The target is an archaeal PUA domain-containing protein.

Target sequence: MSKDWSIRKRRPVRRKNIAPLLKELEESLQIDLSVDGAFLEMAEYGPWKMVFVDKIAKTVELKNEDDERFVFLTLRGLLDYPGSAKWIEVDHGAIPFLMNGADCMVAGVQAADENIEKGELVWIRDVTHKKPLAIGWSLLDGKEMASSTKGKGIKTLHWIGDELWEMEV

Starting binder sequence: DSEIFEIMKFYLKRYIEVLKRLNSNKRSEEDYVPSEEDIKSQAKYMKAYFKFNADKNPEYADIAKLSEEELEKLLREIAKEL

Predicted structure:
């Protein structure tokens, strides 16, 4: 995946200006998102609108094909704030395919947050260590995700080793 | 075991690369050997993935025709070369 992106519109921001974003993330992912004392910036990188926390891109803001806005954590953000919501657990067999940017087949899904709704952003973690591997658009409800045997489960959007992961700040 | 072998080797190498990243380089490259559980998991997922994507090229279709047991055998052979 060859992209020629650069960081654009990078500027410091006050915590109060992003407080609604932080609250939305905390509620959505069931996390405690503390940025007290951090140096906060906003920036764009290709299609990604982001918040940087101490020079690490921790959040993303995206629109789906229906122009609906979604906010989520980056994988580097999920390493710090994994949370208890919107997760999909995969067997180790799926890992190399995800790390090549492939969509996630349901055959690899071992468990899922049952509260996921089709069309939401979700994060994919390994079943053993719960480490974040990728994020993407869920193609199924959470209950369907865990019980389906054929086809795609998640349209992969961001994965360890992709251009966003490798972005130089 | 020509182009099929190289495709399967690519994905197994990528798996090992991810393990190294997740473990913060606590082991040398020669110490990462896939377990039998990993081999079975990779074979199962490869079959599902390449079956779903069989129309993308003939090597994917060829991989999908192999049984999980045959895929496990090939993955063990690849693991010995890594």
């Amino acid at each position: 995946m060859s992209k020629d992106w650069s960081i654009r519109k990078r500027r410091p921001v006050r915590r109060k200006n992003i407080a609604p974003l932080l609250k939305e993330l905390e509620e959505s992912l069931q996390i405690d998102l503390s940025v007290d004392g951090a140096f906060l910036e906003m920036a764009e990188y290709g299609p990604w609108k982001m918040v940087f926390v101490d020079k690490i891109a921790k959040t993303v803001e995206l629109k789906n094909e229906d122009d609906e806005r979604f906010v989520f954590l980056t994988l580097r953000g999920l390493l710090d704030y994994p949370g208890s919501a919107k997760w999909i657990e995969v067997d180790h067999g799926a890992i190399p395919f995800l790390m090549n940017g492939a969509d996630c087949m349901v055959a690899g899904v071992q468990a899922a947050d049952e509260n996921i709704e089709k069309g939401e952003l979700v994060w994919i973690r390994d079943v053993t260590h719960k480490k974040p591997l990728a994020i993407g658009w869920s193609l199924l409800d959470g209950k369907e995700m865990a019980s389906s045997t054929k086809g795609k489960g998640i349209k992969t959007l961001h994965w360890i080793g992709d251009e966003l992961w490798e972005m130089e700040v | 075991d020509s182009e099929i072998f190289e495709i399967m080797k690519f994905y197994l190498k990528r798996y090992i690369e991810v393990l190294k990243r997740l473990n913060s380089n606590k082991r040398s490259e020669e110490d990462y050997v896939p377990s039998e559980e990993d081999i079975k998991s990779q074979a199962k997922y490869m079959k599902a993935y390449f079956k779903f994507n069989a129309d993308k090229n003939p090597e994917y279709a060829d991989i999908a025709k192999l049984s999980e047991e045959e895929l496990e055998k090939l993955l063990r052979e690849i693991a010995k070369e890594l």

All structures and binding outcomes here are computed predictions, not measurements.

## Trial 1: Tyr15 and Tyr45

The binder takes phenylalanine in place of Tyr15 and glutamate in place of Tyr45. Tyr15, on helix 1, hydrogen-bonds to target His92 and touches Ile95 and Pro96. Tyr45, on helix 2, lies against target Gly93, Ala94, Phe97, Met105 and Gly108, and hydrogen-bonds to the Met105 backbone.

Predicted affinity is greatly diminished versus the starting design, which remains the current lead. The binder cannot be placed reliably, so there are no new contacts to read. A charge in that largely nonpolar site could be costly, but the two changes cannot be separated.

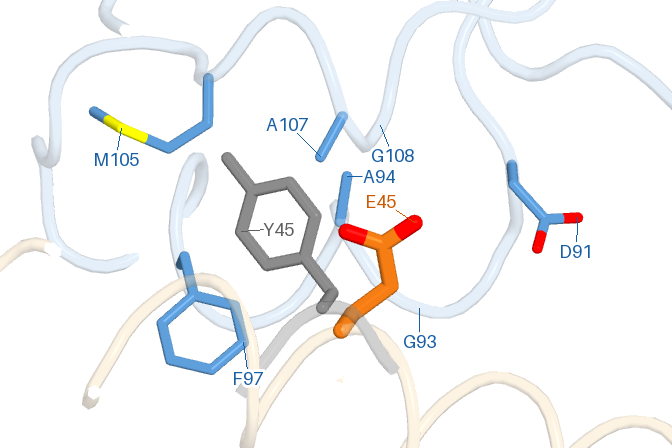
Glutamate (orange) in place of binder Tyr45 (gray), with target residues including Gly93, Phe97 and Met105 in blue. Here and below, any dashes link polar atoms that lie close in one sampled model; the discussion ignores those that don't recur across predictions.

## Trial 2: Phe50

Asparagine goes in place of binder Phe50, whose ring rests against target Phe97.

With asparagine in place, predicted binding falls. Asn50 finds no lasting contact, binder Gln42 loses its hydrogen bond to the target His92 backbone, and binder Lys56 comes near the like-charged target Lys152. A small polar side chain probably covers Phe97 poorly.

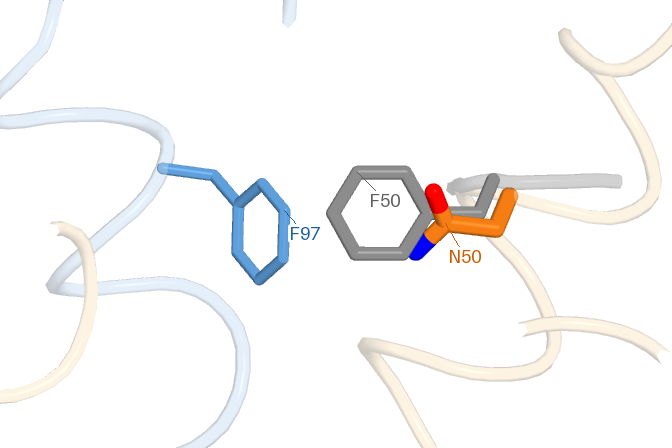
Asparagine in place of binder Phe50, with target Phe97.

## Trial 3: Gln42

Here asparagine stands in place of binder Gln42, which hydrogen-bonds to the target His92 backbone and touches Gly93 and Pro96.

Incorporating it is predicted to leave affinity about the same, and it is not kept. The shorter amide only grazes target Pro96, and the binder sits differently. The glutamine's contacts seem dispensable, though the shift complicates that reading.

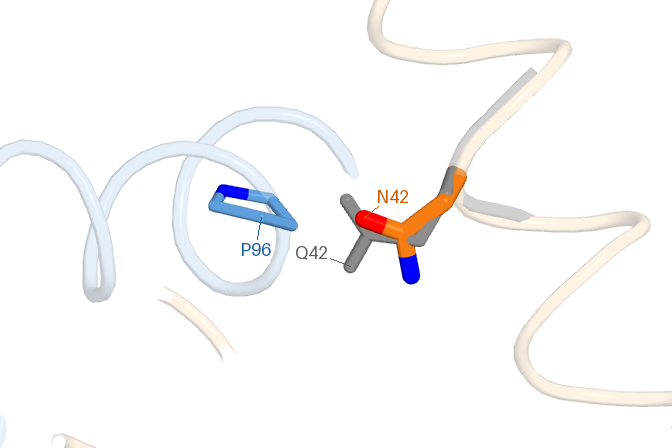
Asparagine in place of binder Gln42 near target Pro96, with the old binder superimposed on the new pose.

## Trial 4: Phe52

The change is aspartate in place of binder Phe52, which lies against target Met105, Gly151 and Lys152.

Predicted affinity is improved, and this design becomes the current lead. Of those partners, Asp52 keeps only Met105. Binder Tyr15 also leaves target Ile95, and binder Gln42 leaves target Gly93. These losses do not explain a gain, but a carboxylate may suit the neighborhood of Lys152 better than a hydrophobic ring.

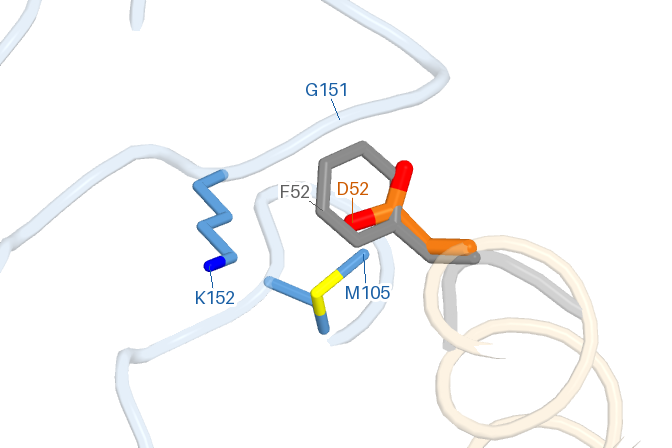
Aspartate in place of binder Phe52, with target Met105, Gly151 and Lys152.

## Trial 5: Tyr45 and Tyr49

With Asp52 carried forward, the binder takes methionine in place of Tyr45 and leucine in place of Tyr49. Both tyrosines touch target Phe97 and Met105, and Tyr49 also reaches target Ala102.

With this pair in place, modelled binding falls steeply. Leu49 keeps its predecessor's partners, while Met45 loses both the packing and the hydrogen bond with target Met105. Binder Phe50 also comes away from target Phe97. Helix 2 seems less well seated, though either change could be responsible.

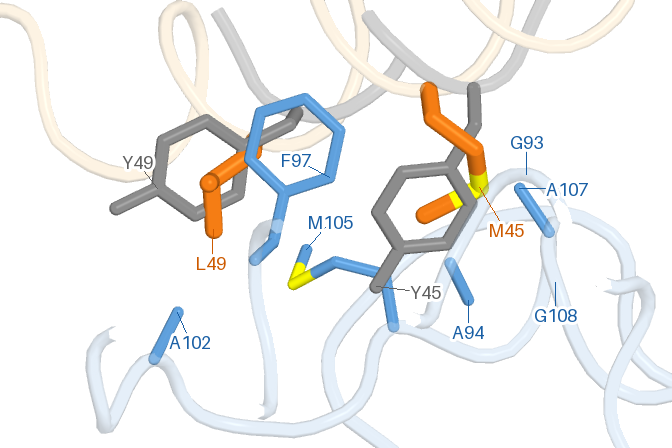
Methionine and leucine in place of binder Tyr45 and Tyr49, with target Phe97, Ala102, Met105 and neighbors.

## Trial 6: Tyr45

Threonine goes in place of binder Tyr45, the ring that spans target Gly93 and Phe97 to reach the Met105 backbone.

Incorporating threonine is expected to reduce affinity sharply. Thr45 touches only target Gly93 and Phe97, although binder Tyr49 picks up target Ala94 and Cys104. This single change shows that position 45 matters by itself. Threonine has a hydroxyl, but is presumably too short to deliver it to the same spot.

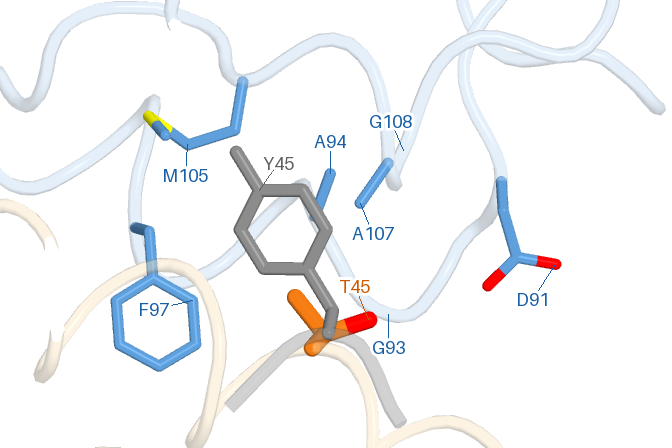
Threonine in place of binder Tyr45, with target Gly93, Phe97, Met105 and neighbors.

## Trial 7: Tyr15 and Tyr49

The binder takes phenylalanine in place of Tyr15 and leucine in place of Tyr49. In the current lead, Tyr15 hydrogen-bonds to target His92 and touches Pro96, while Tyr49 meets target Phe97, Ala102 and Met105.

Predicted affinity is diminished versus the current lead. Phe15 lacks the hydrogen bond but still touches His92 and Pro96 and adds target Ile95, while Leu49 loses Ala102. These modest differences do not identify the cause.

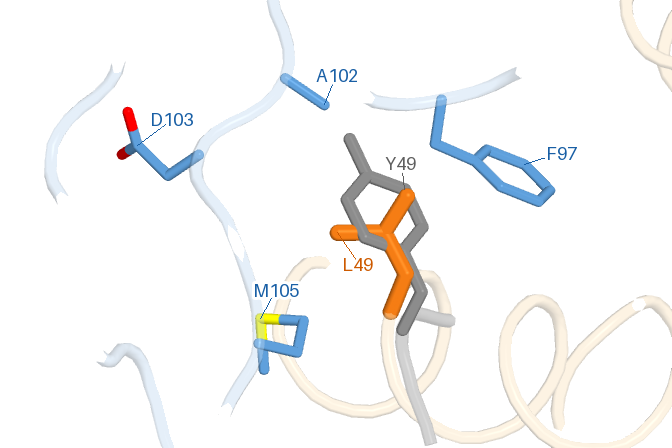
Leucine in place of binder Tyr49, with target Phe97, Ala102, Asp103 and Met105.

## Trial 8: Tyr11

Lysine goes in place of binder Tyr11, which lies across target Pro96 and Phe97.

With lysine in place, computed binding falls a long way. Lys11 makes no persistent contact with the target. The proline and phenylalanine rings offer a nonpolar surface that likely suits a broad aromatic partner much better than a flexible, charged one.

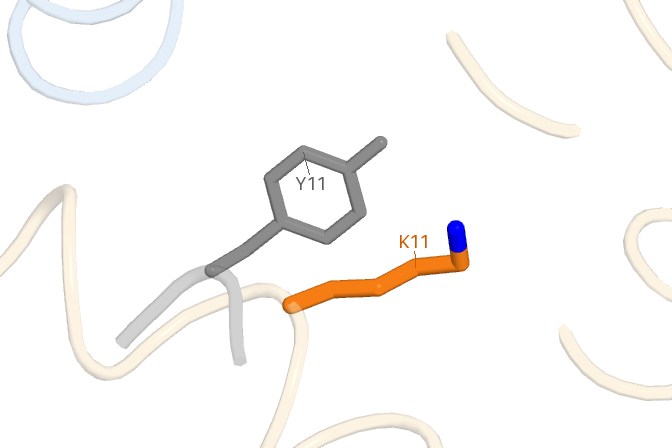
Lysine in place of binder Tyr11, with the old binder superimposed on the new pose and no target residue near enough to draw.

## Trial 9: Tyr11 and Arg14

The binder takes histidine in place of Tyr11 and alanine in place of Arg14. Both original residues touch target Pro96. Tyr11 also meets target Phe97, and Arg14 hydrogen-bonds to target Asn100.

Incorporating both is predicted to reduce affinity. His11 keeps only Phe97, and Ala14 just brushes Pro96. Thinner coverage of the proline is a plausible cause, but neither change is isolated.

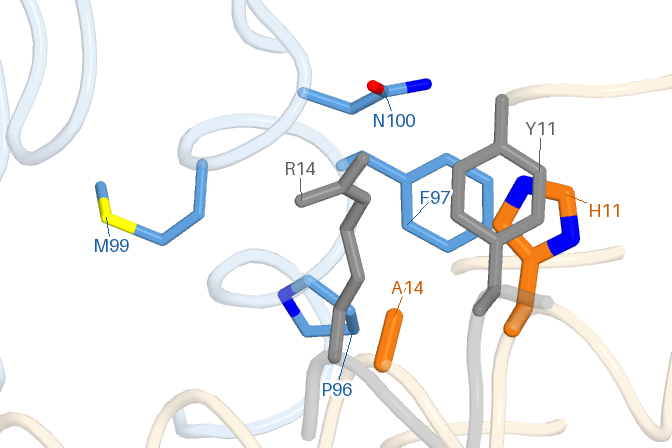
Histidine and alanine in place of binder Tyr11 and Arg14, with target Pro96, Phe97, Met99 and Asn100.

## Trial 10: Phe10 and Tyr45

Tryptophan goes in place of both binder Phe10, which touches target Asn100, and binder Tyr45, which sits between target Gly93, Phe97 and Met105.

Modelled affinity is far below that of the current lead. Trp10 keeps Asn100. Trp45 keeps the tyrosine's packing partners and adds target Cys104, but lacks the backbone hydrogen bond. Binder Ser41 loses its hydrogen bond to target Asp91, and binder Tyr49 leaves Met105. If position 45 is responsible, aromatic bulk cannot substitute for tyrosine's shape and hydroxyl.

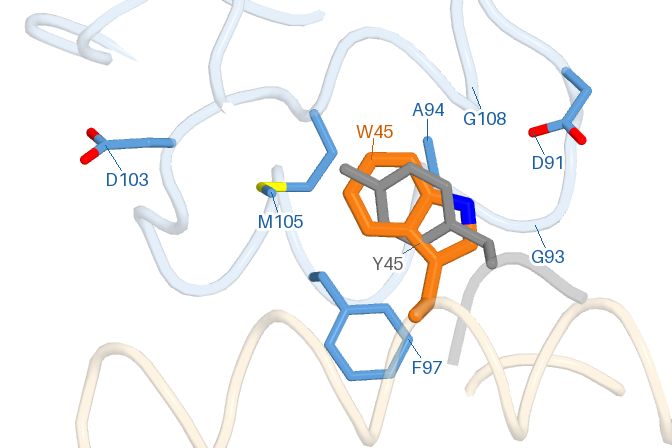
Tryptophan in place of binder Tyr45, with target Asp91, Phe97, Met105 and neighbors.

## Trial 11: Tyr45

The change is glutamine in place of binder Tyr45, the hydrogen-bond partner of the target Met105 backbone.

With glutamine in place, predicted binding drops sharply. Gln45 touches target Gly93, Ala94 and Phe97 and bonds to the Ala107 backbone, giving up Met105 and Gly108. A hydrogen bond elsewhere apparently does not compensate. The site seems to want a flat ring and a precisely placed hydroxyl together.

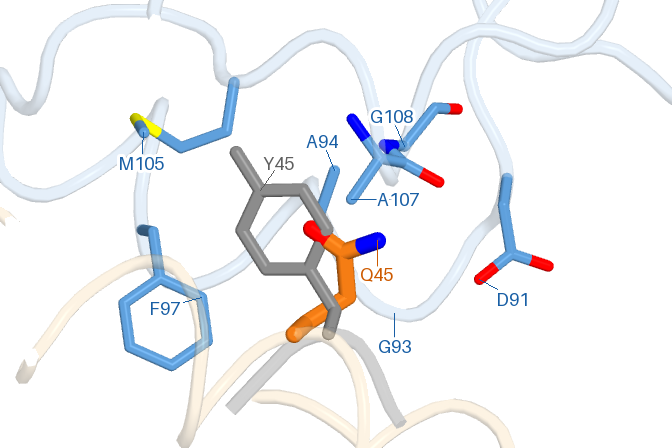
Glutamine in place of binder Tyr45, with target Phe97, Met105, Ala107 and neighbors.

## Trial 12: Arg14 and Ala48

The binder takes tyrosine in place of Arg14 and glycine in place of Ala48. Arg14 contacts target Pro96 and Asn100, while Ala48 only skims target Met105 and Ala107.

Incorporating the pair is expected to reduce affinity greatly. No reliable bound arrangement emerges, so contacts offer no explanation. Glycine may destabilize helix 2, or the rigid tyrosine may fit poorly where arginine could bend.

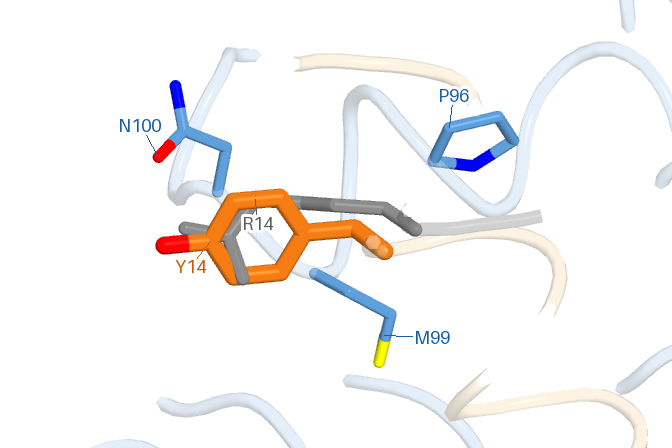
Tyrosine in place of binder Arg14, with target Pro96, Met99 and Asn100.

## Trial 13: Gln42 and Lys56

Histidine goes in place of binder Gln42, and glutamate in place of binder Lys56. Gln42 bonds to the target His92 backbone and touches Pro96, while Lys56 sits near the positive charge of target Lys152.

Computed affinity is diminished versus the current lead. His42 meets target Phe97 instead, and Glu56 has no stable partner. Removing a repulsion ought to help, so the histidine may be the liability, but the contacts do not settle it.

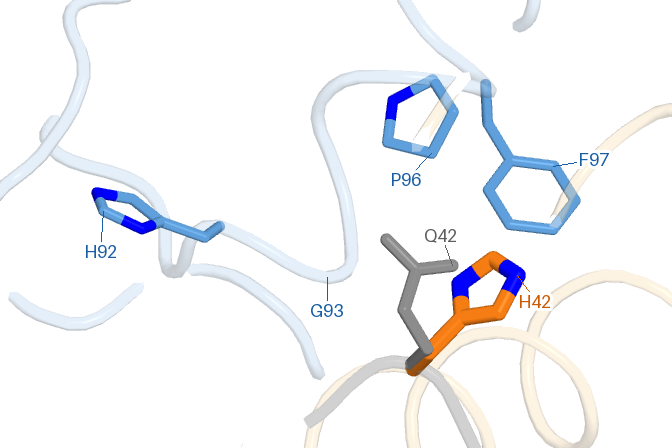
Histidine in place of binder Gln42, with target His92, Gly93, Pro96 and Phe97.

## Trial 14: Tyr15 and Tyr49

The binder takes methionine in place of Tyr15 and histidine in place of Tyr49. Tyr15 hydrogen-bonds to target His92 and touches Pro96, and Tyr49 lies against target Phe97, Ala102 and Met105.

With both in place, predicted binding rises substantially, making this the current lead. Met15 rests against His92 and Pro96, and His49 keeps only Phe97. Target His92 now hydrogen-bonds to binder Asp38 and touches binder Leu19, while binder Tyr11 gains a hydrogen bond to target Asn100. A flexible methionine may let His92 settle among new partners, though the credit belongs to the pair. The hydrogen bond and Ala102 contact lost in trial 7 are absent here too, so neither looks essential.

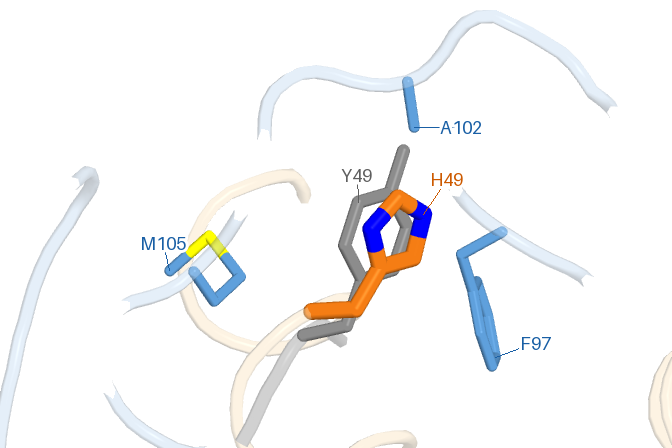
Histidine in place of binder Tyr49, with target Phe97, Ala102 and Met105.

## Trial 15: Arg14 and Leu22

Keeping Met15, His49 and Asp52, the binder takes alanine in place of Arg14 and threonine in place of Leu22. Arg14 now touches only target Pro96. Leu22 meets target Asp126, His129 and Lys131, and its backbone hydrogen-bonds to His129.

Incorporating these changes is predicted to make little difference to affinity, and neither is kept. Ala14 still touches Pro96, while Thr22 scarcely reaches His129. Both original side chains seem to contribute little in this design, unless opposing effects cancel.

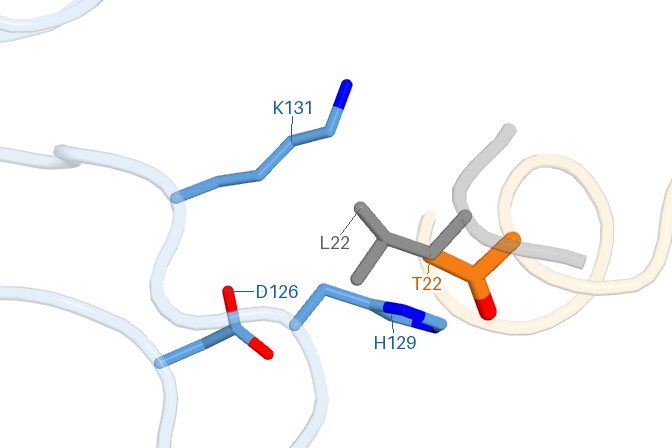
Threonine in place of binder Leu22, with target Asp126, His129 and Lys131.

## Trial 16: Val18 and Leu22

Tryptophan goes in place of binder Val18, which touches target Ile95 and Met99. Glutamine goes in place of binder Leu22, the neighbor of target Asp126, His129 and Lys131.

Predicted affinity is improved over the current lead, and both changes are kept. Trp18 retains Ile95 and Met99 and extends to target Asp126, His129, Lys131 and Leu133. Gln22 touches only His129, and binder Arg14 leaves target Pro96. The indole probably fills space beyond valine's reach while glutamine suits the polar edge, though neither is tested alone.

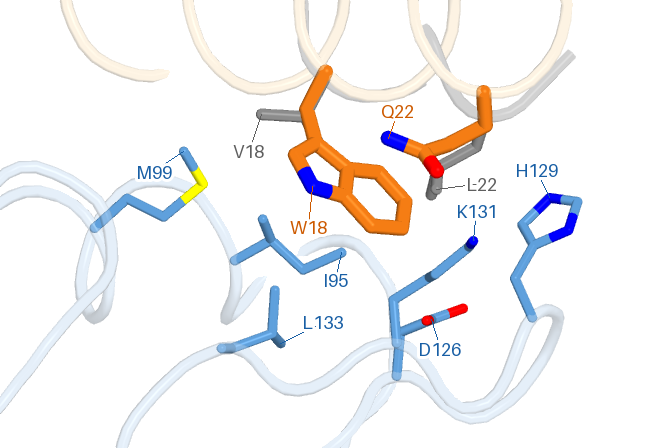
Tryptophan and glutamine in place of binder Val18 and Leu22, with target Ile95, Met99, His129, Leu133 and neighbors.

## What the target wants

The best design overall comes from trial 16 and carries Met15, Trp18, Gln22, His49 and Asp52. Its interface is confidently modelled, and its predicted binding is far stronger than that of the starting design.

Final binder sequence: DSEIFEIMKFYLKRMIEWLKRQNSNKRSEEDYVPSEEDIKSQAKYMKAHFKDNADKNPEYADIAKLSEEELEKLLREIAKEL

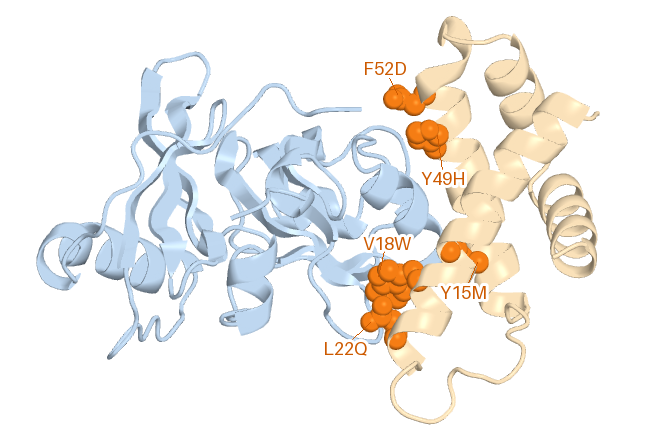
The whole final complex, with the target pale blue, the binder pale orange and side chains that differ from the start as orange spheres.

The predictions most clearly favor tyrosine at binder positions 45 and 11. Tyr45 lays its ring beside target Gly93 and Phe97 and bonds to the Met105 backbone, and every design replacing it fares far worse. Tyr11 covers target Pro96 and Phe97 and bonds to Asn100. A hydrophobic ring at binder position 50, also against Phe97, is preferred to a small amide.

Around that core, the predictions favor a flexible methionine at binder position 15 paired with histidine at 49, and a large tryptophan at 18 paired with a polar glutamine at 22. They also favor aspartate at 52, which forms a salt bridge with target Lys152 in the final complex. They argue against lysine at 11, asparagine at 50, tyrosine at 14 combined with glycine at 48, and trading Tyr45 for any of the smaller, more flexible or bulkier side chains tried.